Designing a minibinder against a Porphyromonas G domain-containing protein

A lone tyrosine sits on a loop at one end of this binding site, on a G domain-containing protein from Porphyromonas. From there the site runs along a helix of mixed hydrophobic, polar and charged residues, flanked by an isoleucine-rich strand. The binder is an 83-residue miniprotein that lays two helices against this surface.

Target sequence: MEKKEKKVIIGLWGPGGKGKSTTLNLLIELLGGTRRKGDQRVRLTYREKKIAITTYGDDKWQLQRNVDFFNEESCDIYVTATRTSGGSVVELEKFEKKIGAEIIWISKSSSTSYQELINERQAETIKDVLDSVIDEWE

Starting binder: DIAEEIEELIEEAEKNYKRAKRAVLKKFRKWLRLFRKSKGGSSSKRAKAKKQRTKILDYLEQLENKFAVLIKKIQEALAAAAA

All structures and changes in binding here come from computation, with nothing measured. Each variant carries substitutions in the binder and is compared with the parent sequence, meaning the best design up to that point.

1. L32R+E64K likely makes a far poorer binder than the parent sequence. The model cannot place it reliably, so only the old contacts are available. Binder Leu32 lies against target Ser132, Val133 and Glu136, while Glu64 hydrogen-bonds to target Ser109 and Thr125. Putting a charge against valine could be costly, as could bringing lysine near target Arg121. Neither substitution is kept.

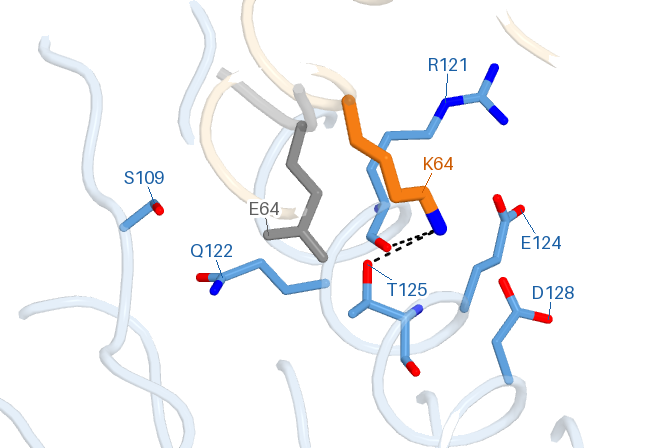
E64K near target Ser109, Arg121, Gln122 and Thr125, with the old side chain in gray, the new one in orange and target residues in blue. Here and below, any dashes link polar atoms that lie close in one sampled model; a bond that most other predictions lack is treated as absent in the text.

2. Once K50L+A68E is introduced, the predicted interaction weakens sharply, and no dependable pose emerges. Leucine cannot reproduce the salt bridge from binder Lys50 to target Glu102. Ala68 nestles against target Leu117 and Ile118, a greasy spot that probably suits a carboxylate badly. Either could be responsible, and both are dropped.

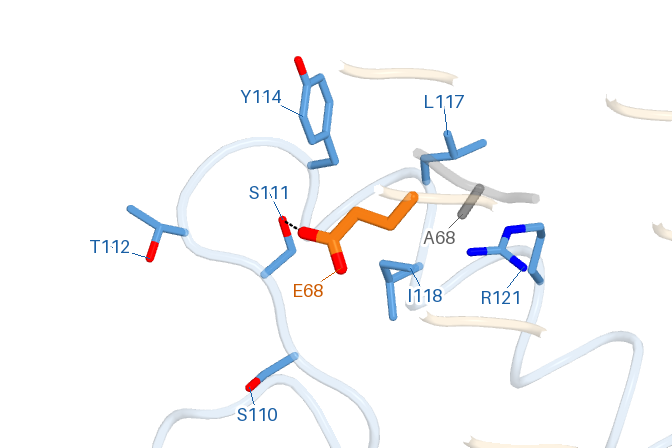
A68E with target Tyr114, Leu117, Ile118 and Arg121.

3. Compared with the parent sequence, the binder carrying L57W+K72L shows a predicted loss of affinity. Leu57 only grazes the target, whereas tryptophan presses on its Ile103, Ile104 and Trp105. Leu72 gives up the lysine's contact with target Tyr114. The binder shifts, gaining hydrogen bonds through Tyr17 but losing the salt bridges from Arg46 and Lys50 to target Glu102. The indole may be too bulky to fit without that movement. The parent sequence stays.

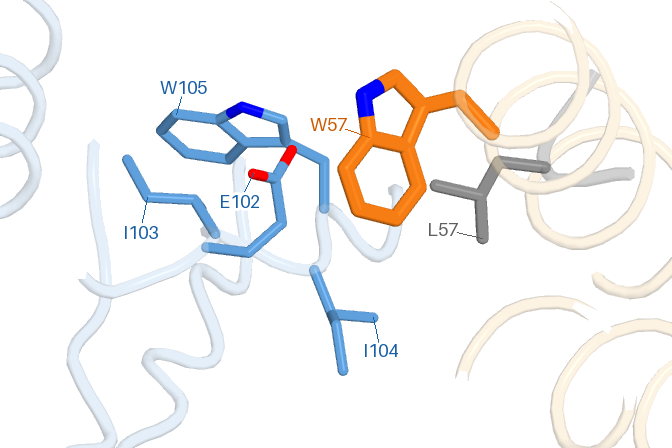
L57W with target Glu102, Ile103, Ile104 and Trp105, the old binder overlaid on the new pose.

4. The Y17A+F28M variant shows reduced binding in the prediction, with its position on the target uncertain. Both substitutions remove an aromatic ring: Tyr17 rests on target Arg121, and Phe28 on target Ile104, Val129 and Ser132. Alanine is much shorter and methionine more flexible, so lost packing is a plausible cause at either site. The pair is set aside.

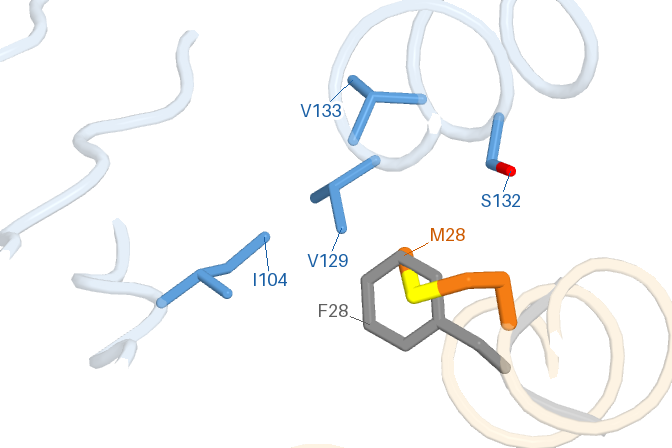
F28M overlaid on the parent's pose, with target Ile104, Val129, Ser132 and Val133.

5. F28H+R29N is likely a much poorer binder than the parent sequence, and the model settles on no clear complex. Histidine keeps a ring at position 28 but brings polar nitrogens to a largely hydrophobic patch. Asparagine lacks the reach and charge of Arg29, which lies along target Ser132 and Glu136. The two effects cannot be separated, and neither substitution goes forward.

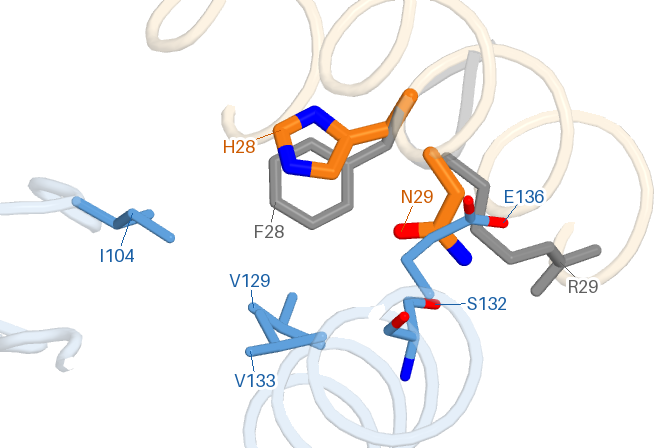
F28H+R29N overlaid on the parent's pose, with target Ile104, Val129, Ser132, Val133 and Glu136.

6. With K21E+V69A in place, the modelled interaction becomes far weaker and yields no trustworthy pose. Binder Lys21 forms a salt bridge with target Asp128 and a hydrogen bond to Thr125, so glutamate would presumably turn attraction into repulsion. Alanine also trims the side chain that meets target Tyr114. Both are discarded.

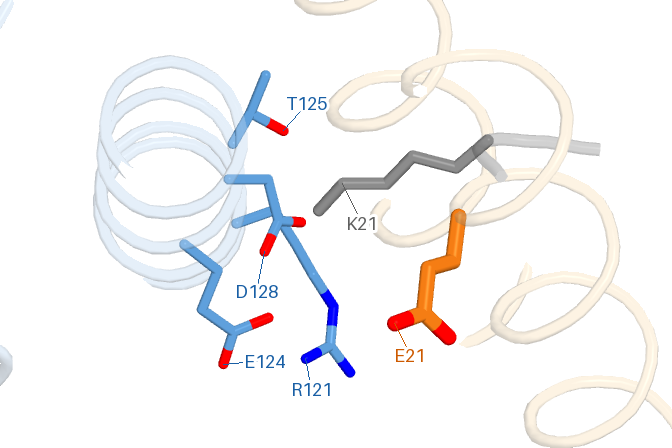
K21E overlaid on the parent's pose, with target Arg121, Glu124, Thr125 and Asp128.

7. Relative to the parent sequence, F28Y shows a large loss of predicted affinity. There is no reliable structure to inspect, but the only difference is one hydroxyl group. The patch around target Ile104 and Val129 probably offers it neither room nor a hydrogen-bonding partner. Phe28 stays.

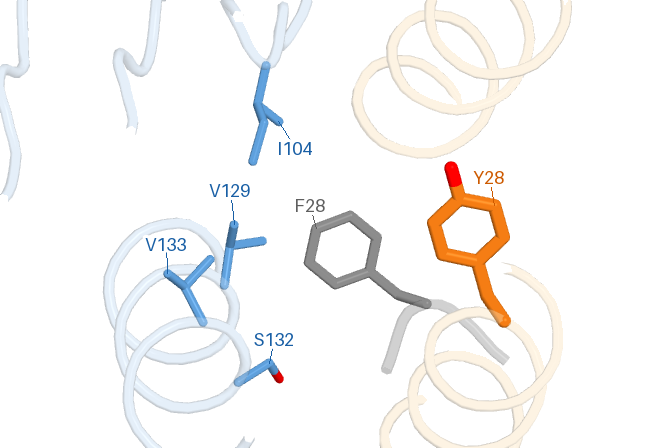
F28Y overlaid on the parent's pose, with target Ile104, Val129, Ser132 and Val133.

8. The R36K variant shows essentially unchanged binding in the model. Lysine keeps the arginine's hydrogen bond to the backbone of target Glu136, though it no longer packs against that residue and sits near the like charge of target Lys6. The guanidinium group seems dispensable here, but with nothing gained, Arg36 is retained.

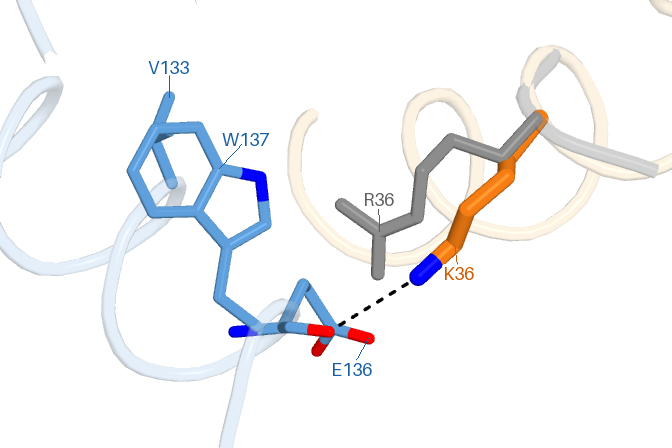
R36K with target Val133, Glu136 and Trp137.

9. E64D+I71F is likely on par with the parent sequence. The shorter Asp64 keeps the hydrogen bond to target Thr125, loses the one to Ser109, and leans on Arg121 instead of Gln122. Phe71 also reaches target Arg121, where isoleucine had no lasting contact. Gains and losses may cancel, and the pair is not adopted.

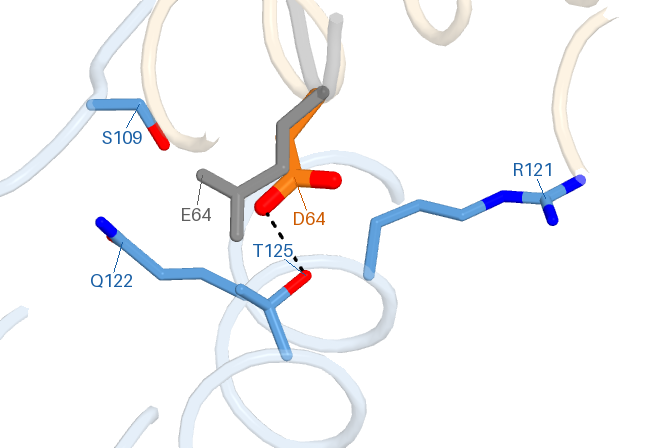
E64D with target Ser109, Arg121, Gln122 and Thr125.

10. Once L57M+E64N is introduced, the predicted interaction strengthens. Met57 settles against target Ile104, Ile106 and Val129, which leucine only brushed, and binder Phe28 gains contact with target Val133. Asn64 behaves much as aspartate did, bonding to target Thr125 and resting on Arg121. That resemblance hints that the flexible methionine helps by filling a hydrophobic gap, though neither substitution is tested alone. This becomes the parent sequence.

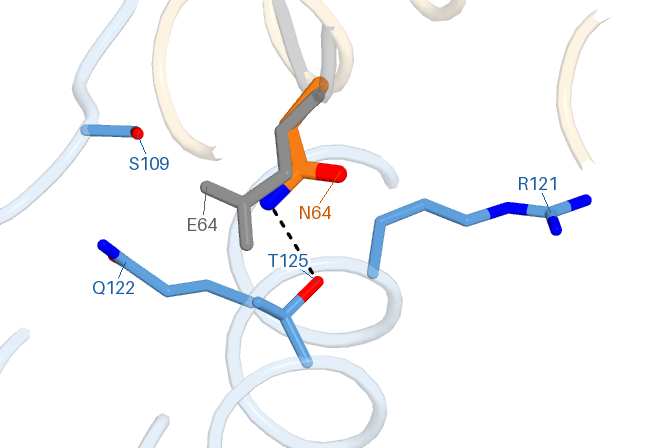
E64N with target Ser109, Arg121, Gln122 and Thr125.

11. Against the updated parent sequence, the binder carrying K21E alone shows a computed loss of affinity. The salt bridge to target Asp128 gives way to two neighboring negative charges. A few contacts appear elsewhere, but binder Glu14 and Lys50 lose their salt bridges and Asn64 its hydrogen bond. Repulsion is the likely cause, and it may also account for part of the drop in variant 6. Lys21 stays.

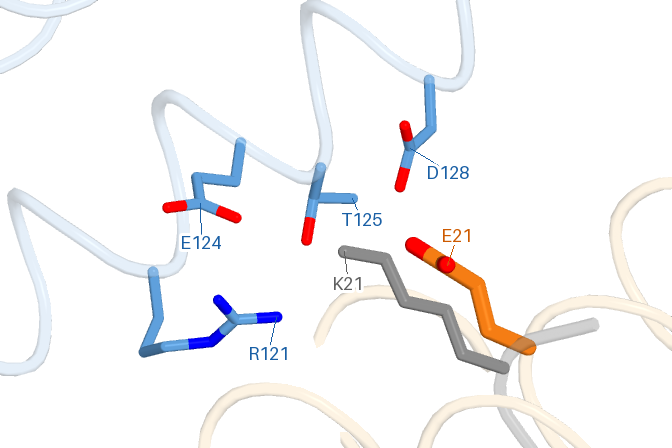
K21E with target Arg121, Glu124, Thr125 and Asp128.

12. The R36H variant is predicted to bind about as well as the parent sequence. Histidine gives up the hydrogen bond to the backbone of target Glu136, but it also eases the like-charge encounter with target Lys6, which it scarcely reaches. Together with the lysine result, this suggests that position 36 contributes little overall. The substitution is not kept.

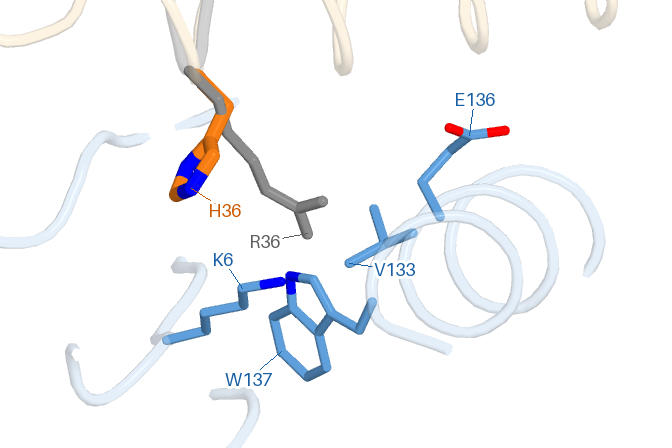
R36H with target Lys6, Val133, Glu136 and Trp137.

13. R53I+N64W likely gives a poorer binder than the parent sequence. Arg53 forms a salt bridge with target Glu102, bonds to the backbone of Ile103 and packs against Ile104, and isoleucine does none of this. Trp64 trades the asparagine's contacts with target Arg121 and Thr125 for glancing ones with Ser109 and Ile118. Either loss could explain the result, and both substitutions are dropped.

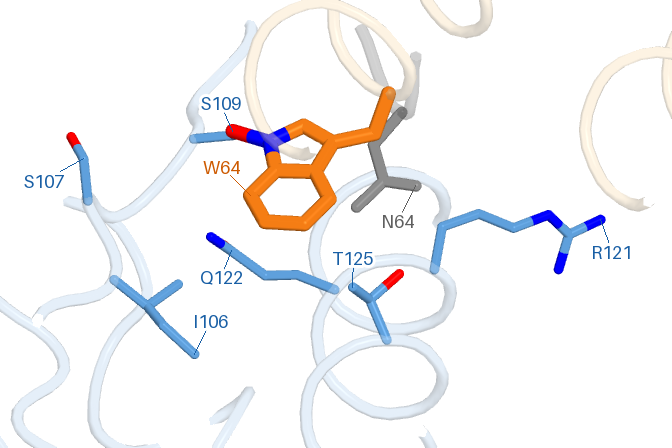
N64W with target Ser109, Arg121, Gln122 and Thr125.

14. With R29K+N65H, the modelled interaction grows stronger. Lys29 repeats what arginine does in the parent, lying along target Ser132, Asp135 and Glu136 with a salt bridge to Asp135. His65 packs against target Ile118, which asparagine hardly reached. Binder Lys72 picks up target Leu117, while Lys50 loses its salt bridge. The new contacts point toward histidine, but the gain can only be credited to the pair. Both join the parent sequence.

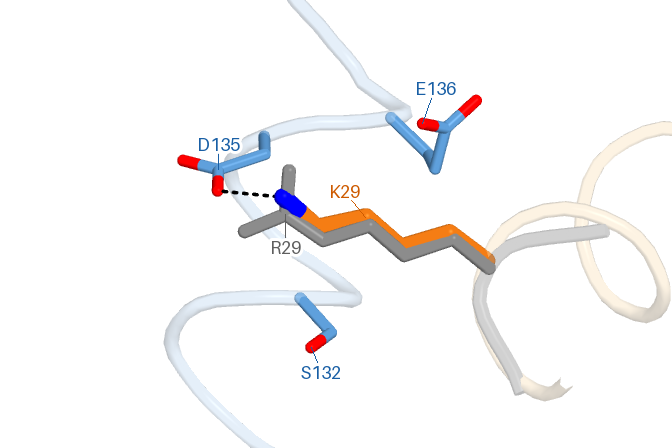
R29K with target Ser132, Asp135 and Glu136.

15. Compared with that parent sequence, the binder carrying V69S shows a gain in predicted affinity. Serine rests on target Tyr114 just as valine did, so its own contacts do not explain the gain. Nearby, binder His65 now hydrogen-bonds to Tyr114 and touches target Ser109, perhaps because the smaller neighbor lets it settle. Farther off, Lys50 regains its salt bridge, Glu14 loses its own, and Phe28 parts from target Ile104. Ser69 is carried forward.

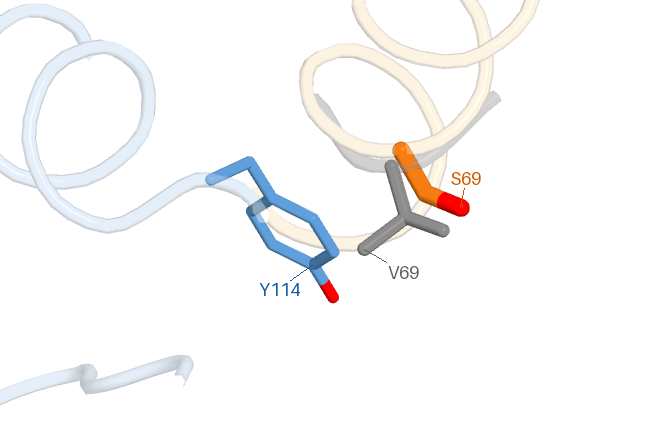
V69S with target Tyr114.

16. The Y17F+L60K variant shows greatly reduced binding in the prediction and cannot be placed with any certainty. Phenylalanine keeps the ring that rests on target Arg121 but lacks the hydroxyl. Lysine replaces a leucine that packs against target Thr125, and burying its charge looks the larger risk, although the two are not separated. Neither is kept.

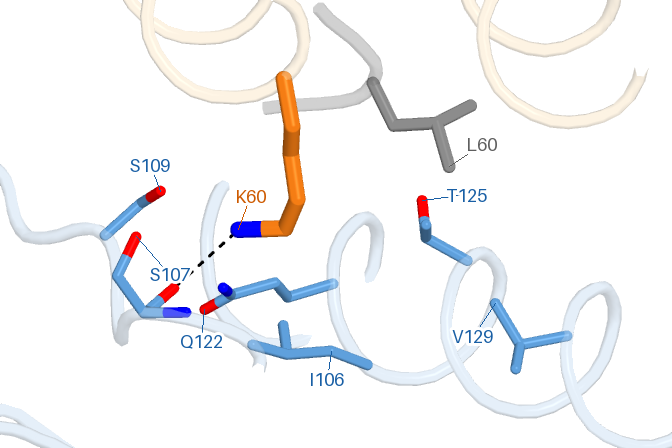
L60K with target Ile106, Gln122, Thr125 and Val129.

17. L25K+K72Q is likely a far poorer binder than the parent sequence, with no convincing pose. Binder Leu25 lies against target Asp128, so lysine might seem a natural partner, but the leucine's nonpolar bulk may matter more than a possible salt bridge. Glutamine also shortens the side chain lying across target Tyr114 and Leu117. Both are rejected.

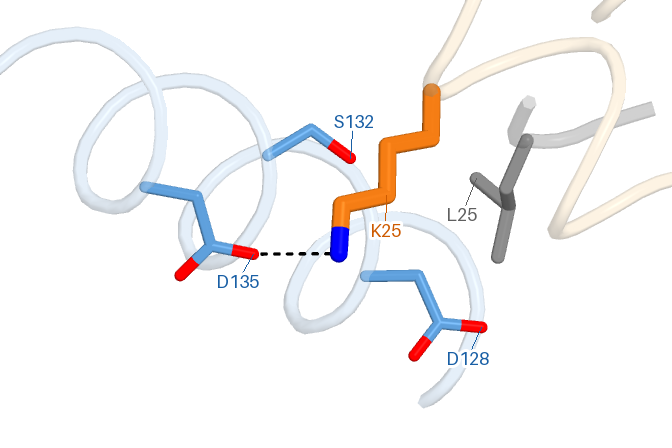
L25K with target Asp128, Ser132 and Asp135.

18. Once L25K+L60K is introduced, the predicted interaction weakens steeply, and the binder's placement is again unresolved. The leucines that cover target Asp128 and Thr125 both become charged. Every variant with either lysine fares badly, which suggests that these positions prefer hydrophobic side chains, although neither substitution appears alone. The parent sequence stands.

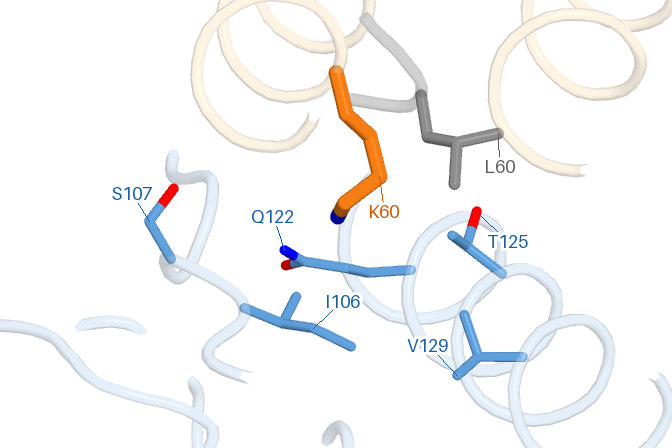
L60K with target Ile106, Gln122, Thr125 and Val129.

The best design overall is variant 15, which carries R29K+L57M+E64N+N65H+V69S relative to the start. It is predicted to bind far better than the starting binder, and its interface is modelled with confidence.

Final binder: DIAEEIEELIEEAEKNYKRAKRAVLKKFKKWLRLFRKSKGGSSSKRAKAKKQRTKIMDYLEQLNHKFASLIKKIQEALAAAAA

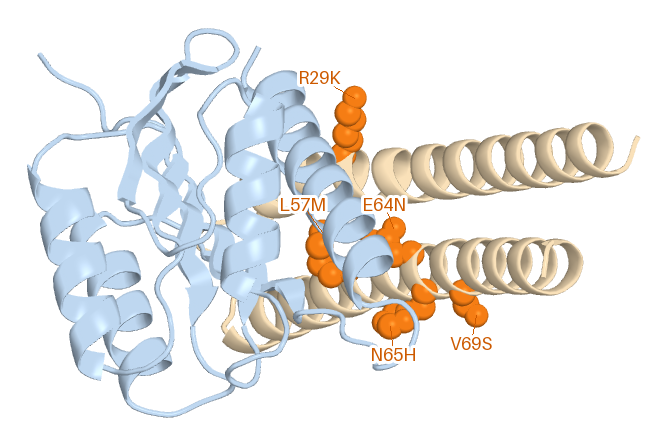
The final complex, with the target in pale blue, the binder in pale orange and the side chains that differ from the start as orange spheres.

So what does this target want? The predictions favor a closely fitted hydrophobic center, with binder Phe28 and Leu32 over target Val129, Ser132 and Val133, and a flexible Met57 against target Ile104, Ile106 and Val129. Leucines at 25 and 60 and the ring of Tyr17 appear worth keeping too. The firmest evidence is at position 28, where even an added hydroxyl is costly.

Around that center, the predictions favor positive charges facing the target's acids: Lys21 at Asp128, Lys29 at Asp135, Arg33 at Glu136, and Arg46, Lys50 and Arg53 at Glu102. Only Lys21 is tested on its own. Position 36, by contrast, accepts arginine, lysine or histidine.

Toward target Tyr114, the favored arrangement is a compact polar residue at binder position 64 that bonds to target Thr125, then histidine at 65, a small Ala68, serine at 69 and the long chain of Lys72. The substitutions to avoid are an acid at 21 and tyrosine at 28. On the weaker evidence of paired changes, the predictions also disfavor tryptophan at 57 or 64 and charged side chains at 25, 32, 60 or 68.